Q: The target is pseudoazurin from Rhodobacterales: MAEGTVHEVQMLNKHPDDKKKKNVFMPDIVRAMPGDTIRFVSVDKGHNSVSDKNMMPEGAEGWESKLSKDFEVTLTVEGTYGYYCTPHRSLGMVGLILVGDPSSNYEACKAAKQKGKAKKVYKDIFERADAMLAAEG

The starting nanobody, numbered sequentially, is: QVQLVESGGGLVQAGGSLRLSCVVSGSISSRYFMGWYRQAPGKQRELVAAITSEGETVYVDSVKGRFTISKDNAKKTVYLQMNSLKPEDTADYFCNLFDLGDGDLDVWGQGTQVTVSS

Backbone model:
């Protein structure tokens, strides 16, 4: 039996605690260990999860889930993973997964070009991820 | 170079209909996602309807039953049929293409204005 943890990420039309935040992954940062599984749950229809090829550690396989479907991926390669919802990418529906030691590509992910509202959303995400990692160490 | 050109917008009375067209120029893969988005003054751009290369569709709740997205592969065109229009549908409507085969191709049209008078 796999001994990794399953992390649930909900795909939502609106953030339950801040209705001004539309089209969100919740949580939008996942801290995981190698071998953990991310379960993307289609709570609302019209969303999917796609790994960003410019925000993946070397050697990791990408993923692309179908619209409005639940999806799981098990991540074994340490590093930083960015991902997005296809129809809402430019509207800021993006997320971040940190697996084990994220440092190999963390700074490259922070520097990656973003489109539309995703730029501001990732700025906020990385500020929180920076704080998270600093507290670990 | 992939480009999108929208057409079909205009002024229409409430209860009327319009059909928007989005013509794709250039080469795209067999795996893509296309959508219509709208932006009203002072508001953020929002998804209205989308269609995958496989024909799967999604609609925002406020337009279900009134709007229909469709595509014509031979003409490389995506349509948005808008029926029973309401003043709150007034916005700039934008076509978007995301080519899943490349992963980097995310293209927007210039937009077409739809104004619905009461």
């Amino acid at each position: 039996m796999a001994e990794g943890t399953v992390h649930e990420v909900q795909m939502l039309n609106k953030h339950p605690d801040d209705k001004k935040k539309k089209n969100v992954f919740m949580p939008d940062i996942v801290r995981a260990m190698p071998g953990d599984t991310i379960r993307f749950v289609s709570v609302d229809k019209g969303h999917n999860s796609v790994s960003d090829k410019n925000m993946m550690p070397e050697g990791a396989e990408g993923w692309e889930s179908k619209l409005s479907k639940d999806f799981e991926v098990t991540l074994t390669v340490e590093g930083t993973y960015g991902y997005y919802c296809t129809p809402h990418r430019s509207l800021g529906m993006v997320g971040l997964i940190l697996v084990g030691d994220p440092s190999s590509n963390y700074e490259a992910c922070k520097a990656a070009k973003q489109k539309g509202k995703a730029k501001k959303v990732y700025k906020d995400i990385f500020e929180r991820a920076d704080a998270m990692l600093a507290a670990e160490g | 170079q992939v480009q999108l050109v929208e057409s079909g917008g205009g002024l229409v009375q409430a209860g009327g209909s319009l059909r928007l067209s989005c013509v794709v120029s250039g080469s795209i893969s067999s795996r893509y996602f296309m959508g219509w988005y709208r932006q009203a003054p002072g508001k953020q751009r929002e998804l209205v309807a989308a269609i995958t290369s496989e024909g799967e569709t999604v609609y925002v709740d406020s337009v279900k039953g009134r709007f229909t997205i469709s595509k014509d592969n031979a003409k490389k065109t995506v349509y948005l049929q808008m029926n029973s229009l309401k003043p709150e549908d007034t916005a700039d409507y934008f076509c978007n293409l995301f080519d899943l085969g490349d992963g980097d191709l995310d293209v927007w049209g210039q937009g077409t204005q739809v104004t619905v008078s009461s």

A: The structures here are models, and every effect on binding is a prediction rather than a measurement.

Q: The first trial is p.Phe98Val in the binder's CDR3, where phenylalanine rests against the target's Tyr84 and Thr86. Predicted gain, loss or no change?

A: A predicted gain, so this becomes the current lead. Valine keeps the Thr86 contact and gives up Tyr84. A smaller side chain may fit more comfortably, though the contacts alone do not explain the improvement.

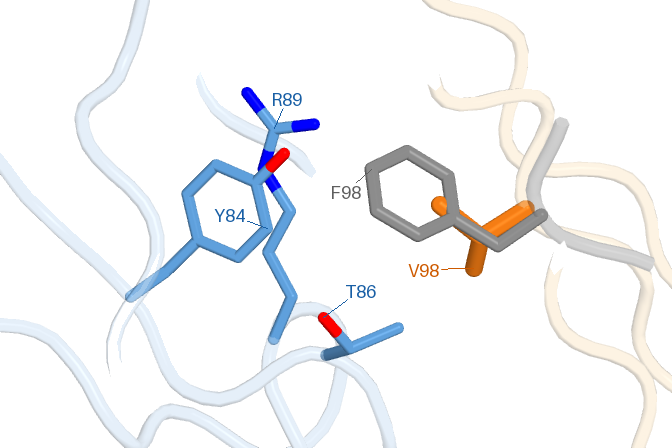
The p.Phe98Val site with target Tyr84, Thr86 and Arg89; close-ups show the old side chain in gray, the new one in orange and target residues in blue. Throughout, dashed lines are the polar contacts of just the one model drawn; the text goes by what most predictions agree on, which may be fewer bonds.

Q: Also in CDR3, Gly103 only grazes the target's Lys53. Characterise the modelled effect of p.Gly103Pro.

A: Strongly favourable: predicted binding improves greatly, and the mutation is kept. The backbone at 103 now hydrogen-bonds to target Arg89. Although binder Gly101 loses a backbone hydrogen bond to Lys53, the binder's Asp102 and Asp104 form salt bridges with that lysine, and its Asp106 forms one with target Lys115. Proline restricts the backbone, which may help present these acids to the lysines.

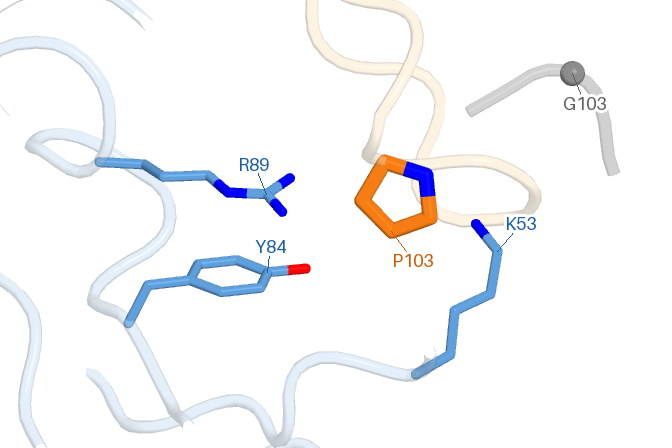
The p.Gly103Pro site, with the old binder laid onto the new pose, near target Lys53, Tyr84 and Arg89.

Q: Arg31 in CDR1 forms a salt bridge with target Glu64, and Asp102 in CDR3 has its bridge to Lys53. Is predicted binding enhanced by p.Arg31Leu/p.Asp102Leu?

A: No, it is greatly diminished. Neither leucine finds a steady partner, and the binder's Asp104 and Asp106 also lose their bridges. Lost charge pairing is the likely cause, but this trial cannot divide the blame between the mutations.

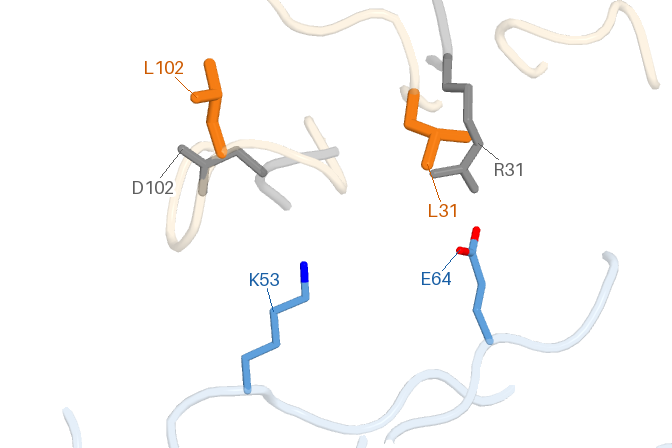
The p.Arg31Leu/p.Asp102Leu sites with target Lys53 and Glu64.

Q: Thr52 in the binder's CDR2 lightly brushes target Leu67. How does p.Thr52Asp fare against the current lead?

A: It is predicted to fare much worse. The aspartate makes no lasting target contact. An unpaired charge beside a hydrophobic residue may be costly, but the contacts say little about so large a drop.

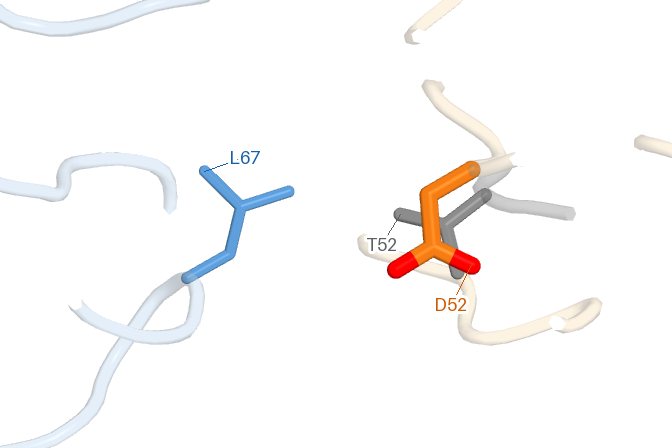
The p.Thr52Asp site with target Leu67.

Q: Would p.Asp102Leu alone, replacing one of the binder's partners for Lys53, be a step backward?

A: Yes, modelled binding worsens sharply, even with Arg31 intact. Leucine has no steady contact, binder Asp106 loses its bridge to target Lys115, and Val58 in CDR2 leaves target Gly46. A hydrophobic side chain seems ill suited to this spot near a lysine, and may shift the wider interface.

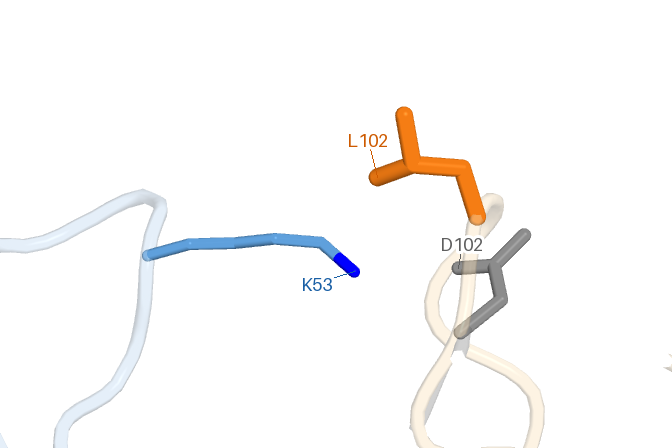
The p.Asp102Leu site with target Lys53.

Q: The binder's Pro103 hydrogen-bonds through its backbone to target Arg89. Will the target be bound less tightly after p.Pro103Phe?

A: Yes, far less tightly, by prediction. Phenylalanine lies against target Lys53, but the Arg89 bond disappears, as do the bridges from binder Asp104 and Asp106. The bulky ring probably disturbs the loop's polar contacts.

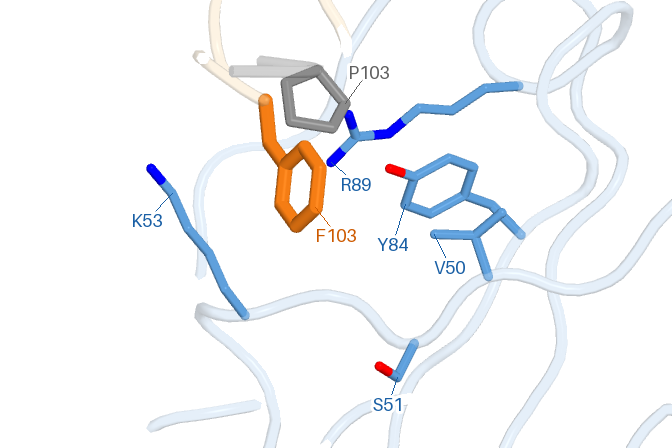
The p.Pro103Phe site with target Val50, Ser51, Lys53, Tyr84 and Arg89.

Q: Binder Val98 touches target Thr86, and Pro103 has its bond to Arg89. Gain, loss or no change from p.Val98Phe/p.Pro103Leu?

A: A large predicted loss. Phe98 touches the target's Tyr84, Thr86 and Arg89, while Leu103 keeps the backbone bond and leans on Lys53. However, binder Asp102 and Asp104 both lose their bridges to that lysine. The added packing apparently cannot compensate, though neither mutation's share is isolated.

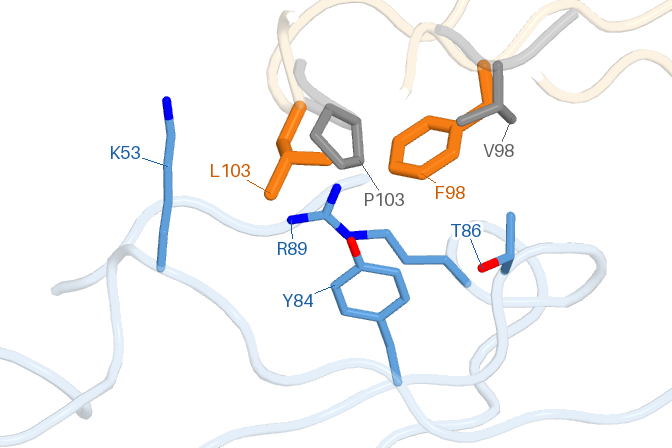
The p.Val98Phe/p.Pro103Leu sites with target Lys53, Tyr84, Thr86 and Arg89.

Q: Leu100 in CDR3 makes only glancing contact with target Glu64 and Thr86. What is the effect of p.Leu100Asn?

A: Strongly unfavourable: predicted binding suffers badly. Asparagine hydrogen-bonds to target Glu64 and Tyr84, yet binder Asp102 and Asp104 let go of Lys53. Making the new bonds may pull the loop out of position.

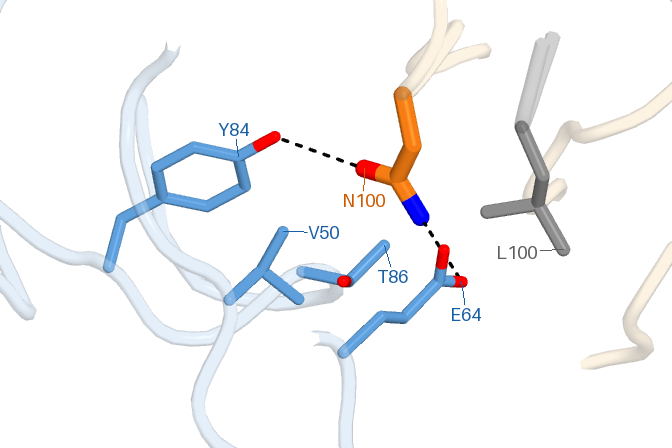
The p.Leu100Asn site with target Val50, Glu64, Tyr84 and Thr86.

Q: Glu56 in CDR2 just reaches target Lys66. Does p.Glu56Trp enhance predicted binding?

A: No, it diminishes it. Tryptophan sits against target Leu67 and Lys69 and hydrogen-bonds to the Leu67 backbone, so the contacts do not explain the decline. Glutamate may offer a loose attraction to the nearby lysines.

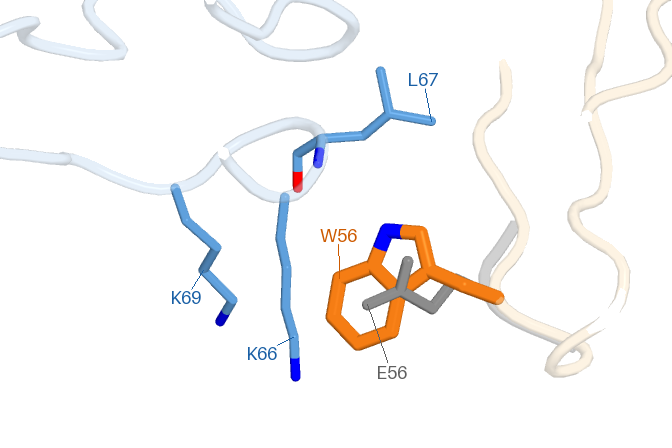
The p.Glu56Trp site with target Lys66, Leu67 and Lys69.

Q: Phe33 in CDR1 covers target Leu67, Thr86 and Pro87, while binder Leu100 skims Glu64 and Thr86. How does p.Phe33Tyr/p.Leu100Arg compare with the current lead?

A: It fares better in the prediction, and both mutations are carried forward. Tyrosine covers the same patch, and arginine forms a salt bridge with Glu64, although binder Asp106 now merely rests against target Lys115. The new charge pair is a plausible reason, but neither mutation is tested alone.

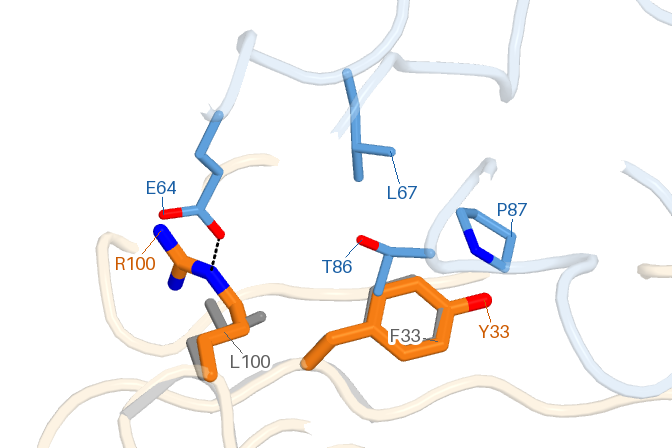
The p.Phe33Tyr/p.Leu100Arg sites with target Glu64, Leu67, Thr86 and Pro87.

Q: In this current lead, binder Asp102 has no steady target contact. Would p.Asp102Asn be a step backward?

A: No, the prediction is more like standing still, so Asp102 stays. Asparagine grazes target Lys53, and binder Asp104 loses its bridge to that lysine. Here the charge at 102 seems dispensable. Given the earlier leucine result, a small polar side chain may be what matters.

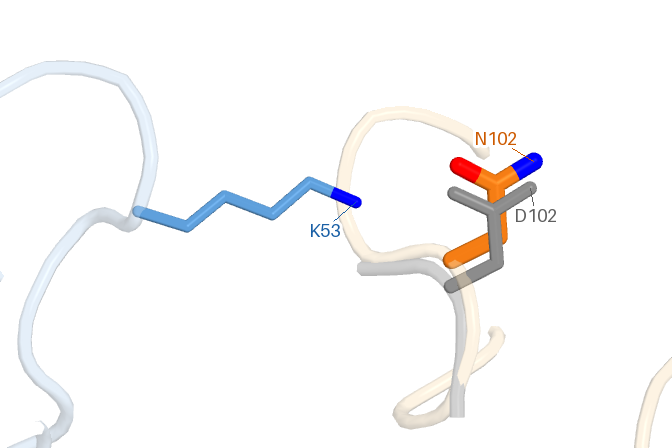
The p.Asp102Asn site with target Lys53.

Q: Binder Tyr33 covers Leu67, Thr86 and Pro87. Binder Asp104 forms salt bridges with target Lys53 and Arg89, a hydrogen bond with Asn54 and a backbone hydrogen bond with Lys115. Is the target held less tightly after p.Tyr33Asn/p.Asp104Gln?

A: Yes, the modelled hold is far weaker. Asn33 touches only Thr86, Gln104 keeps only the backbone bond, and binder Arg31 loses target Glu64. Losing either the aromatic ring or the charge could be responsible.

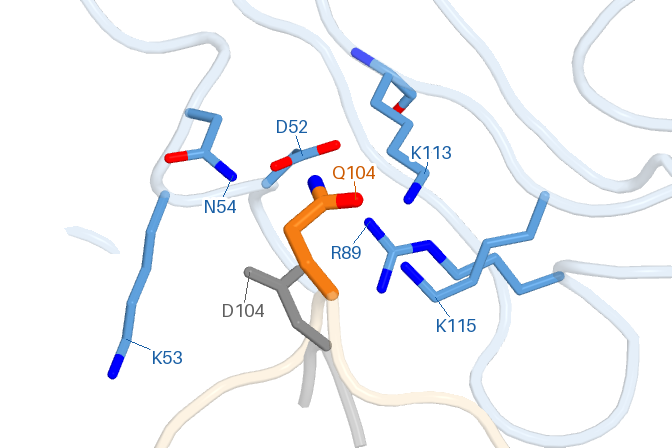
The p.Asp104Gln site with target Asp52, Lys53, Asn54, Arg89, Lys113 and Lys115.

Q: Binder Arg31 pairs with target Glu64. Gain, loss or no change from p.Arg31Glu?

A: A predicted loss. Glutamate finds no steady contact. Reversing the charge removes a salt bridge and probably introduces repulsion from Glu64.

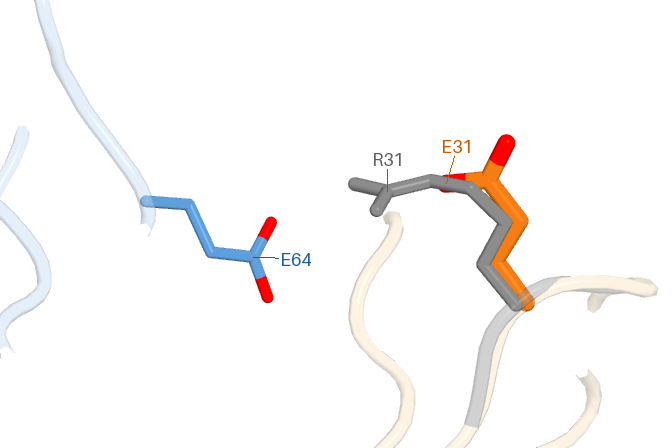
The p.Arg31Glu site with target Glu64.

Q: Asp106 in CDR3 rests against target Lys115. Characterise the effect of p.Asp106Glu.

A: Neutral: predicted binding is essentially unaltered, and the mutation is not kept. The longer acid hydrogen-bonds to target Ser90 instead, apparently an even exchange.

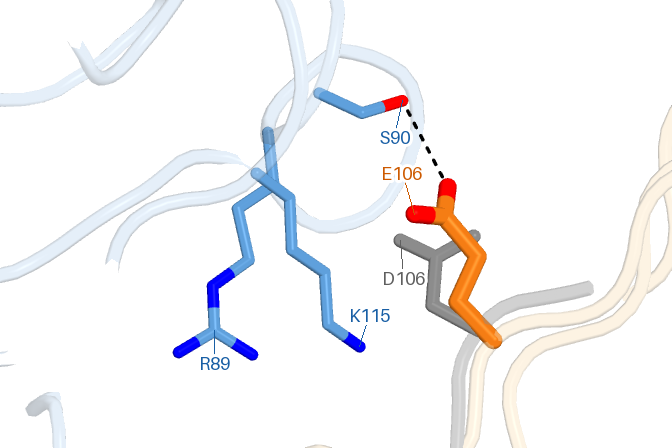
The p.Asp106Glu site with target Arg89, Ser90 and Lys115.

Q: Binder Pro103 still has its backbone bond to target Arg89. Is binding enhanced by p.Pro103Gln?

A: No, it is predicted to be about the same, and proline stays. Glutamine keeps that bond and adds hydrogen bonds to target Tyr84 and the backbones of Ser51 and Lys53, while binder Asp104 loses its Arg89 bridge. These polar contacts may make up for proline's rigidity, as the larger hydrophobic replacements apparently do not.

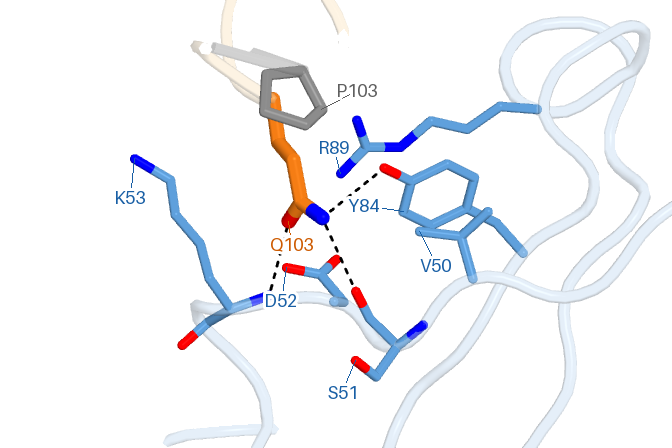
The p.Pro103Gln site with target Val50, Ser51, Asp52, Lys53, Tyr84 and Arg89.

Q: Binder Asp104 engages target Lys53, Asn54, Arg89 and Lys115. How does p.Asp104Leu fare?

A: About equally, in the prediction, so the current lead stands. Leucine gives up all those bonds and lies against target Lys113, while binder Pro103 gains contact with target Tyr84, and binder Trp108 with Leu91. New packing may offset the lost bonds. This hints that losing Tyr33 is the costlier part of p.Tyr33Asn/p.Asp104Gln, though leucine and glutamine need not behave alike.

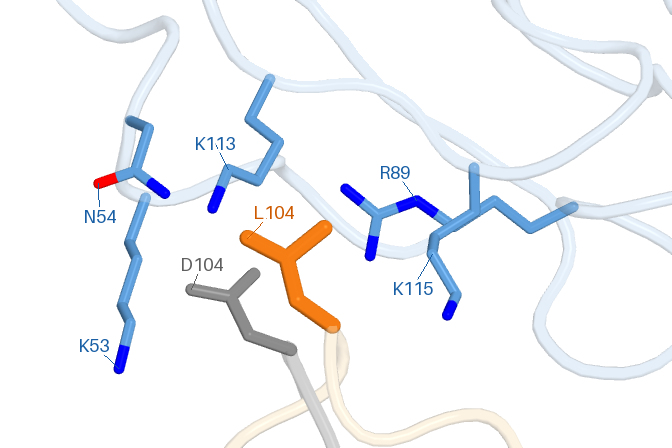
The p.Asp104Leu site with target Lys53, Asn54, Arg89, Lys113 and Lys115.

Q: Which design is best overall?

A: The one carrying p.Phe33Tyr/p.Phe98Val/p.Leu100Arg/p.Gly103Pro, which has a confidently modelled interface and is predicted to bind far better than the starting nanobody.

Its sequence is: QVQLVESGGGLVQAGGSLRLSCVVSGSISSRYYMGWYRQAPGKQRELVAAITSEGETVYVDSVKGRFTISKDNAKKTVYLQMNSLKPEDTADYFCNLVDRGDPDLDVWGQGTQVTVSS

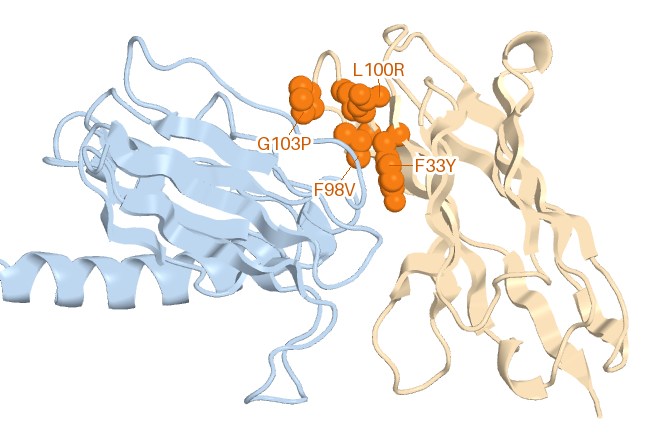
The whole final complex, with the target in pale blue, the binder in pale orange and the side chains that differ from the start as orange spheres.

Q: What does this target want from a binder?

A: The predictions favour positive charge facing target Glu64, supplied by binder Arg31 and Arg100, and probably an aromatic ring at binder position 33 over target Leu67, Thr86 and Pro87. The binder's Tyr37, Leu47 and Val58 extend this contact to target Leu91, His88 and Gly46, though they are never varied.

In CDR3, the models favour valine over phenylalanine at 98, proline or glutamine at 103 with a backbone bond to target Arg89, and a small polar residue at 102. Acids at 104 and 106 suit the target's basic surface around Lys53, Arg89 and Lys115, but leucine at 104 or glutamate at 106 serves about as well.

The predictions argue against an acid at binder positions 31 or 52, tryptophan at 56, asparagine at 100, leucine at 102 and bulky hydrophobic residues at 103. Several of these add contacts and still weaken predicted binding, so a new contact is best judged by what it costs the rest of the interface.